# Designing a minibinder for a HicB-like antitoxin

How does a small protein grip a surface that is both acidic and greasy? The target, a HicB-like antitoxin domain-containing protein from Cuspidothrix issatschenkoi, offers strands, loops and a helix where carboxylates lie among aromatic and aliphatic side chains. Covering nonpolar groups releases water favorably, but covering a charge can be costly unless it finds a partner.

Target sequence: MWDIISFFISKLTKLIKPSLEYYLNLQYLVTLYPDAEEGGYVAEIKDLPGCFTQGETLEEIMKNINEARELWIETAYEAGDNIPLPSEKDIINDPLAEFIGGV

Starting binder, 91 residues: MEEQEKIRFLRKLARPNDRLVKAAKEAARSGDNSEAAYDVFLETFEKMDELLREDFDSEELKELAEQFLPRFEDLADKLRERRLEEEEEER

This is the structural model for those sequences.
């Protein structure tokens, strides 16, 4: 009896949680770091630990970080892990920081 | 921690991570999950895991590595599951 109720609650929870598309459309702040030693840039999304890239141009960085963001979110969503919501821009002290969202 | 030290740390991780991301997105897009592509993908992840488990002198770098590890462990588990599923389908 209790196991049947837990089963139905689990199914209902899956039906009402935000979709993958909802998370993919969220706009996250990107922090850019010019690399004085090697040139180019490193970029990260601080709200998504482990989401980073490197590149030589801003166009390259924006493409790469978006693909990294998509994989990060997809992986966390499939694992059932928490997906942090985006922070406000004024938390980032890098003057080149930009919002990235569901492109 | 010096900003350039963090940049070196992140770039050291970002190079293999860029390969992981590109391989994962290409596999998903093309549907071509050859065994050789999986082996390259896993090898790249093993390099990421080694880099994240190094002894760091900086406490800030240690904290960053600890924050990053669970994400990459989840990715590794997912890759193992997909490889096992493909082996079962090939039997």
């Amino acid at each position: 009896m209790w196991d049947i109720i837990s089963f139905f609650i689990s199914k209902l929870t899956k039906l009402i949680k935000p979709s993958l598309e909802y998370y993919l459309n969220l706009q996250y702040l990107v922090t850019l770091y010019p690399d004085a030693e090697e040139g180019g840039y490193v970029a990260e999304i601080k709200d998504l630990p482990g989401c980073f890239t490197q590149g030589e141009t801003l166009e390259e960085i924006m493409k790469n970080i978006n693909e990294a963001r998509e994989l990060w979110i997809e992986t966390a969503y499939e694992a059932g892990d928490n997906i942090p919501l985006p922070s406000e821009k004024d938390i980032i002290n890098d003057p080149l920081a930009e919002f990235i969202g569901g492109v | 921690m010096e900003e350039q030290e963090k940049i070196r740390f992140l770039r050291k991780l970002a190079r293999p991570n860029d390969r992981l991301v590109k391989a994962a997105k290409e596999a998903a897009r093309s549907g071509d999950n050859s065994e050789a592509a999986y082996d390259v993908f896993l090898e790249t992840f093993e390099k990421m895991d080694e880099l994240l488990r190094e002894d760091f002198d900086s406490e800030e770098l240690k904290e960053l590595a600890e924050q990053f590890l669970p994400r990459f462990e989840d990715l590794a588990d997912k890759l193992r599951e997909r490889r096992l599923e493909e082996e079962e389908e090939e039997r």

All structures and outcomes here come from a model, so they are plausible predictions that remain untested. Each step makes swaps in the best design so far, the parent, and is compared with it.

## Lys6→Arg/Ile7→Thr

Is predicted binding lower or higher after Lys6→Arg/Ile7→Thr in the binder's first helix?

Prediction: Higher, and this becomes the parent. Arg6 keeps lysine's hydrogen bond to target Tyr33 and salt bridge to Glu44. The smaller Thr7 stays against Tyr33 but leaves Asp35, while binder Leu10 gains contact with target Glu44 and Phe52. The helix may settle better on the strands, though neither swap can be credited alone.

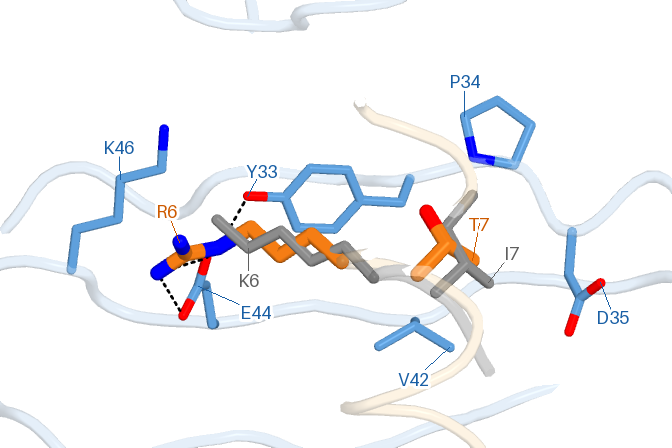
Lys6→Arg/Ile7→Thr near target Tyr33, Asp35 and Glu44, with old side chains gray, new ones orange and target residues blue. Each close-up shows one of several predicted models, with close polar atoms joined by dashes; the text follows the consensus of the predictions, so the two can differ.

## Thr7→Met/Arg71→Ile

If you try Thr7→Met/Arg71→Ile, what outcome would you anticipate?

Prediction: A large decline. Met7 reaches beyond target Tyr33 to Asp35 and Val42. In the binder's third helix, Arg71 lies against target Trp72 and pairs with Asp81; isoleucine gives up both and only grazes Pro49. Losing that combination of length and charge plausibly outweighs methionine's reach.

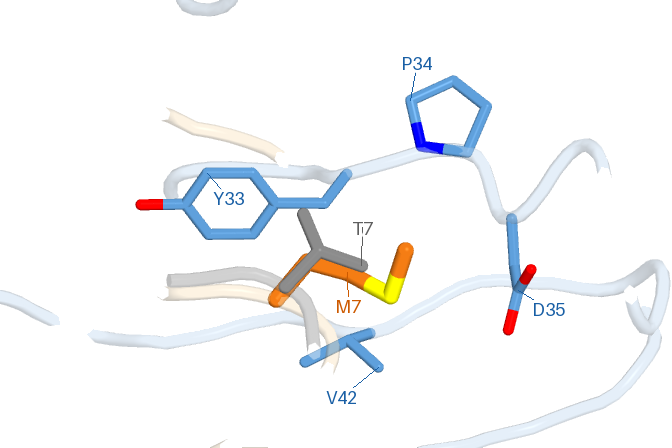
Thr7→Met beside target Tyr33, Asp35 and Val42.

## Asn17→Ala/Leu64→Ala

What happens to modelled binding if we go with Asn17→Ala/Leu64→Ala?

Prediction: It gets much weaker. Binder Asn17 hydrogen-bonds to the backbone of target Phe52; alanine still touches that residue but cannot make the bond. Binder Leu64 has no lasting target contact, though trimming it could disturb the binder's own fold.

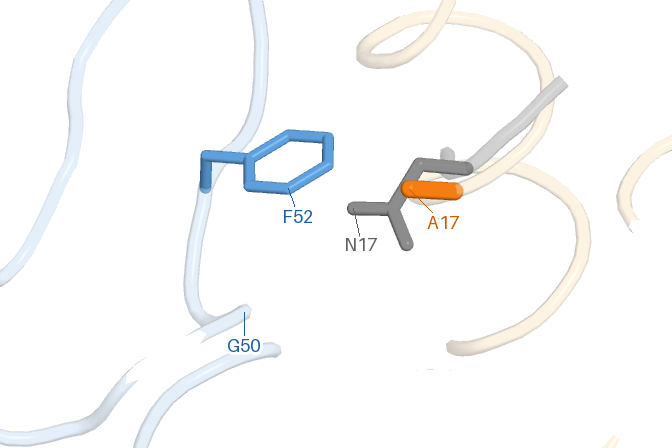
Asn17→Ala near target Gly50 and Phe52.

## Asp74→Leu/Lys78→Val

Is predicted binding lower or higher after Asp74→Leu/Lys78→Val in the third helix?

Prediction: Higher, and both swaps carry forward into a new parent. Binder Asp74 sits near the like charge of target Asp81, whereas leucine nestles against Thr75, Ala79 and Asp81. Val78 gives up lysine's salt bridge to target Glu78 but adds contact with Thr75, and binder Arg82 takes over the bridge. Together, the swaps appear to replace repulsion with nonpolar contact.

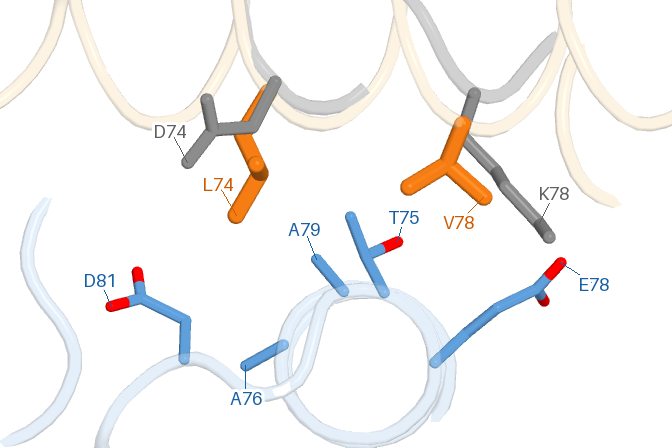
Asp74→Leu/Lys78→Val facing target Thr75, Glu78, Ala79 and Asp81.

## Leu10→Tyr/Phe68→Val

What outcome would you anticipate from Leu10→Tyr/Phe68→Val?

Prediction: A steep decline. Binder Leu10 sits among target Tyr33, Val42, Glu44 and Phe52; tyrosine adds a hydrogen bond to Glu44 but loses Tyr33. Binder Phe68 covers target Pro49, Gly50 and Phe52, while valine reaches only Gly50. Either change could spoil the fit around Phe52.

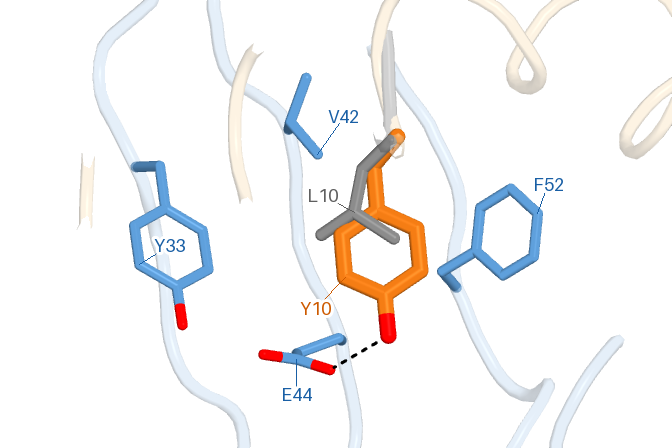
Leu10→Tyr among target Tyr33, Val42, Glu44 and Phe52.

## Gln67→Asp/Phe68→Val

What happens to modelled binding with Gln67→Asp/Phe68→Val?

Prediction: It weakens sharply. Binder Gln67 and Phe68 both rest on target Pro49. Asp67 hardly reaches it, and Val68 retains only Gly50 and Phe52. Uncovering the proline may be the cost, and aspartate also brings negative charge to an acidic target.

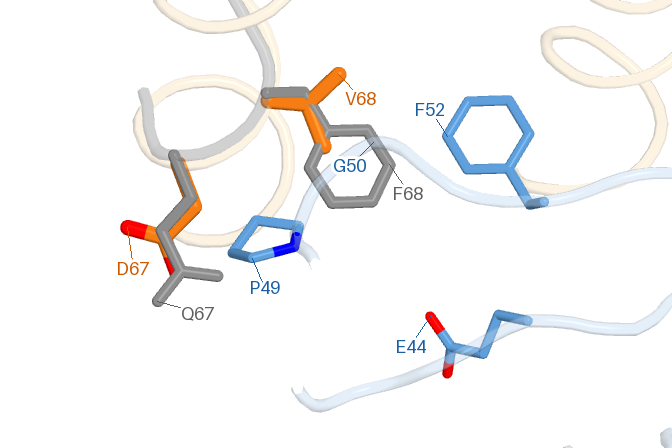
Gln67→Asp/Phe68→Val near target Pro49, Gly50 and Phe52.

## Leu10→Tyr/Tyr38→Leu

Is predicted binding lower or higher after Leu10→Tyr/Tyr38→Leu?

Prediction: Much lower. Tyr10 keeps leucine's neighbors this time and hydrogen-bonds to target Glu44, but binder Arg6 loses its salt bridge to that glutamate, and Arg11 its bridge to target Glu38. The bulky ring may displace its neighbors. Position 38, in the binder's second helix, stays off the interface, though it could matter to the fold.

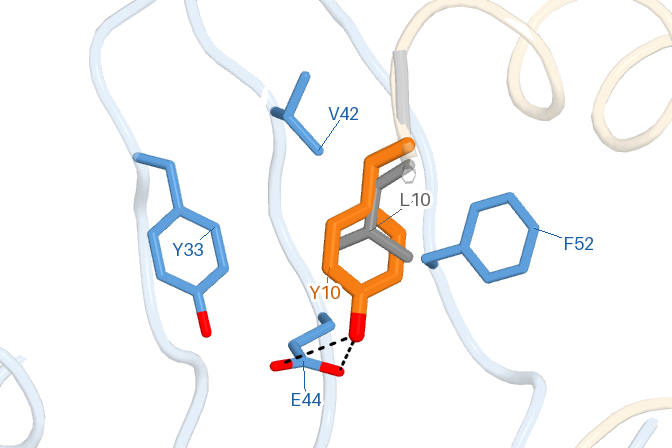
Leu10→Tyr with target Tyr33, Val42, Glu44 and Phe52.

## Asn17→Trp/Phe72→Ser

If you try Asn17→Trp/Phe72→Ser, what would you anticipate?

Prediction: A large decline. Trp17 still touches target Phe52, but its hydrogen bond goes to the backbone of Gly50 instead. Ser72 loses phenylalanine's faint contact with both. As with Ala17, the bond to the Phe52 backbone disappears, which suggests that it matters, although serine may also weaken the binder's core.

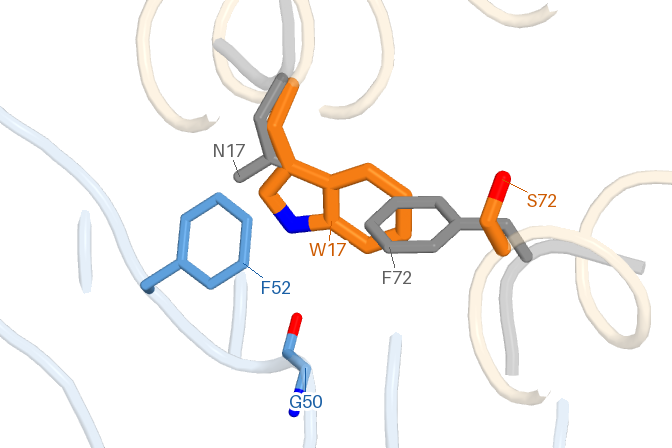
Asn17→Trp/Phe72→Ser beside target Gly50 and Phe52.

## Lys25→Leu/Leu75→Ile

What happens to modelled binding if we go with Lys25→Leu/Leu75→Ile?

Prediction: It is roughly unchanged, and the parent stays. Leu25 loses lysine's salt bridge to target Glu70 but keeps contact with Glu67 and Leu71. Ile75, like leucine, meets target Leu71 and Thr75. The nonpolar contacts survive, and this bridge seems dispensable.

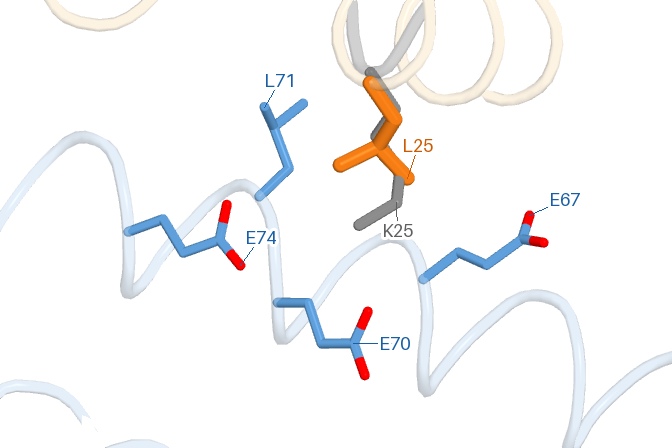
Lys25→Leu near target Glu67, Glu70 and Leu71.

## Arg6→Met/Leu10→Pro

Is predicted binding lower or higher after Arg6→Met/Leu10→Pro?

Prediction: Far lower. The model cannot place this binder reliably, so its new contacts are unknown. Methionine cannot reproduce arginine's salt bridge to target Glu44. Proline, lacking a backbone NH, probably disrupts the helix just where leucine meets the target's strands.

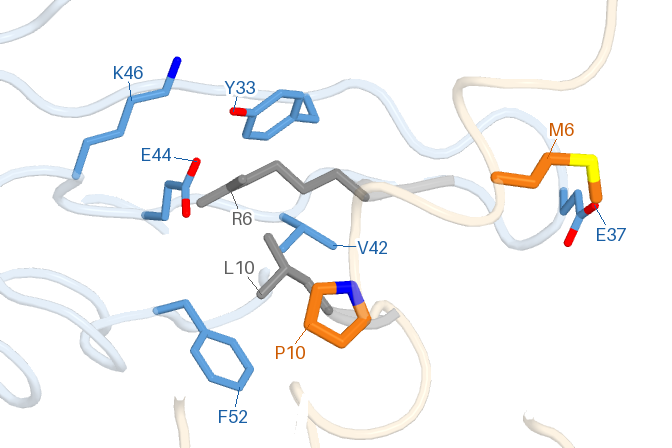
Arg6→Met/Leu10→Pro with target Tyr33, Val42, Glu44 and Phe52.

## Arg6→Leu/Leu74→Lys

What outcome would you anticipate from Arg6→Leu/Leu74→Lys?

Prediction: A decline. Leu6 touches target Tyr33 but forfeits the bridge to Glu44. Lys74 forms a bridge to target Asp81 while losing leucine's contact with Thr75 and Ala79. The new charge pair apparently fails to repay these losses.

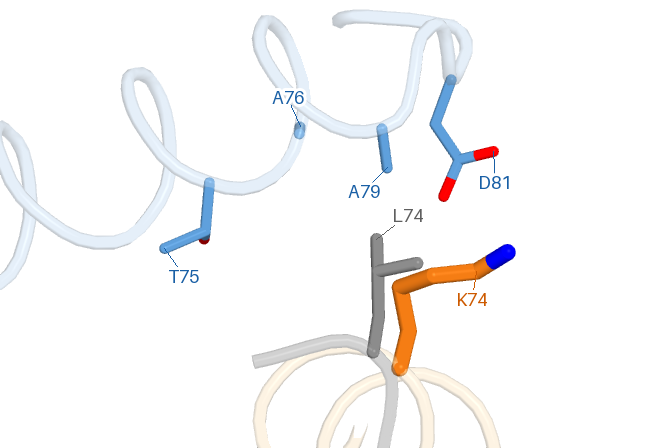
Leu74→Lys near target Thr75, Ala79 and Asp81.

## Leu13→Trp/Leu75→Gly

What happens to modelled binding with Leu13→Trp/Leu75→Gly?

Prediction: It gets much weaker. Trp13 touches target Phe52 as leucine does, but binder Leu10 loses contact with that ring, perhaps through crowding. Gly75 abandons target Leu71 and scarcely brushes Thr75; glycine also tends to loosen helices.

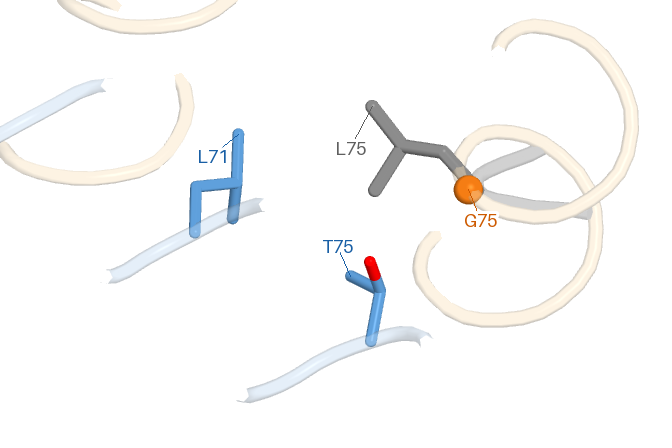
Leu75→Gly opposite target Leu71 and Thr75.

## Phe68→Tyr/Phe72→Val

Is predicted binding lower or higher after Phe68→Tyr/Phe72→Val?

Prediction: Neither; it is essentially the same, and we keep the parent. Tyr68 preserves the aromatic cover over target Pro49, Gly50 and Phe52. Val72 has no steady target contact, but phenylalanine there makes only a glancing one. The ring at binder position 68 seems the more important.

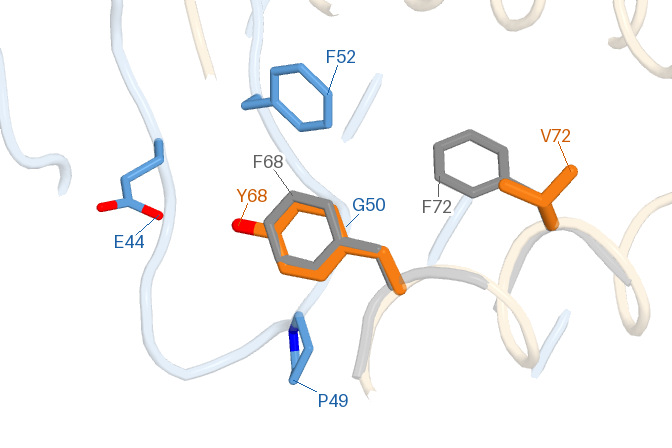
Phe68→Tyr/Phe72→Val near target Pro49, Gly50 and Phe52.

## Asp55→Ile/Leu74→Lys

If you try Asp55→Ile/Leu74→Lys, what would you anticipate?

Prediction: A large decline. Lys74 again pairs with target Asp81, keeping Ala79 but losing Thr75. Binder position 55 lies in a loop with no steady target contact before or after. The contacts do not explain why this drop exceeds the earlier one with Lys74.

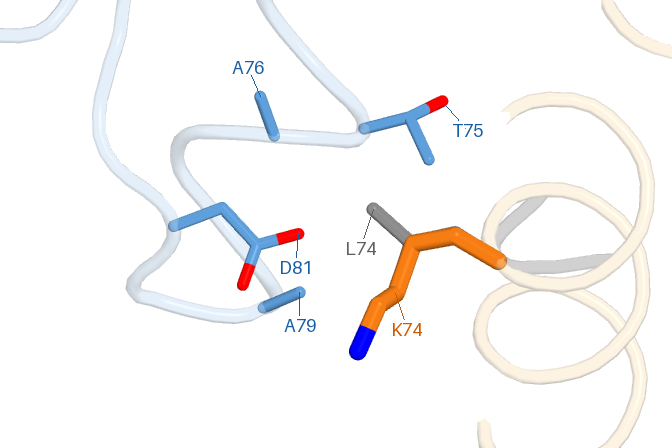
Leu74→Lys facing target Thr75, Ala79 and Asp81.

## Arg11→His/Lys25→Tyr

What happens to modelled binding if we go with Arg11→His/Lys25→Tyr?

Prediction: It falls sharply. Binder Arg11 forms salt bridges to target Asp35 and Glu38; the shorter, mostly neutral histidine touches Asp35 and Val42 but forms neither bridge. Tyr25 trades lysine's bridge to target Glu70 for a hydrogen bond and leaves Leu71. Since Leu25 manages without that bridge, the likelier costs are the missing arginine and the uncovered Leu71.

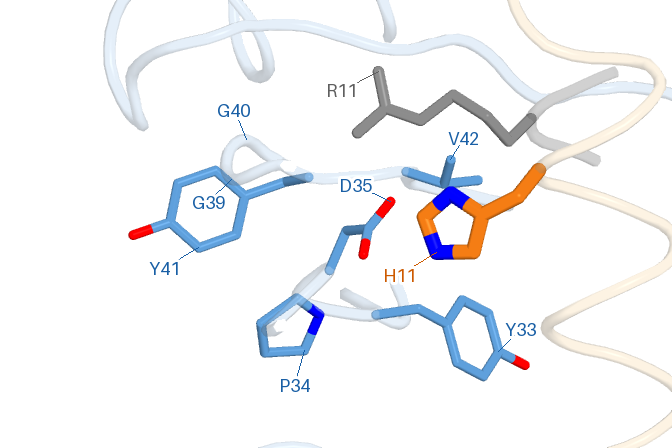
Arg11→His near target Asp35 and Val42.

## Leu13→Phe/Phe68→Met

Is predicted binding lower or higher after Leu13→Phe/Phe68→Met?

Prediction: Much lower. Phe13 keeps leucine's contact with target Phe52. Met68 also touches that ring but lets go of Pro49 and Gly50. A flexible chain may be a poor substitute for a flat ring here, though added bulk at binder position 13 could contribute.

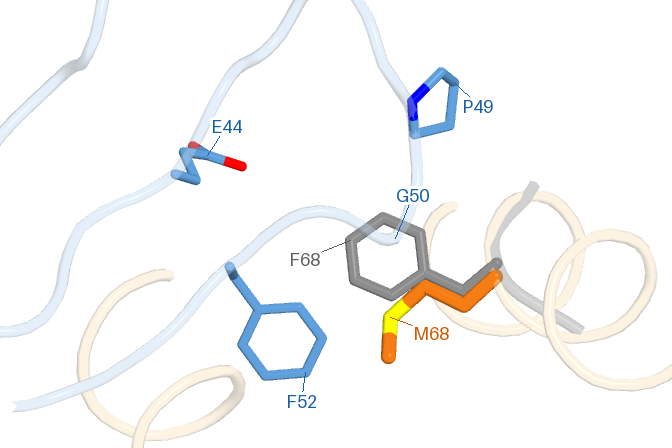
Phe68→Met beside target Pro49, Gly50 and Phe52.

## What this target wants

The best design carries Lys6→Arg/Ile7→Thr/Asp74→Leu/Lys78→Val. It is predicted to bind far better than the starting design, with a confidently modelled interface.

Final sequence: MEEQERTRFLRKLARPNDRLVKAAKEAARSGDNSEAAYDVFLETFEKMDELLREDFDSEELKELAEQFLPRFELLADVLRERRLEEEEEER

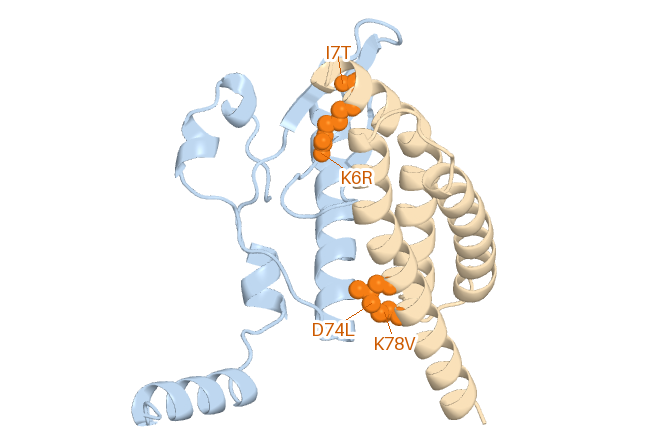
The final complex, with the target pale blue, the binder pale orange and side chains that differ from the start as orange spheres.

Because swaps come in pairs, each positional lesson is an inference. Around target Phe52, the predictions favor leucines at binder positions 10 and 13, Asn17 to bond with the backbone, and phenylalanine or tyrosine at 68 to cover Pro49 and Gly50 as well. A small Thr7 suits the neighboring Tyr33.

Along the target's helix, they favor aliphatic side chains: binder Leu74, leucine or isoleucine at 75, and Val78, all meeting target Thr75. Among the acids, they favor binder Arg6 for target Glu44, Arg11 for Asp35 and Glu38, and Arg71 for Asp81 and the adjacent Trp72. Binder position 25 appears to accept lysine or leucine.

The predictions argue against aromatic bulk at binder positions 10, 13 and 17, losing the ring at 68, proline or glycine in the contacting helices, and either charge at 74. Even on this acidic target, they do not favor a new salt bridge bought at the expense of snug nonpolar contact.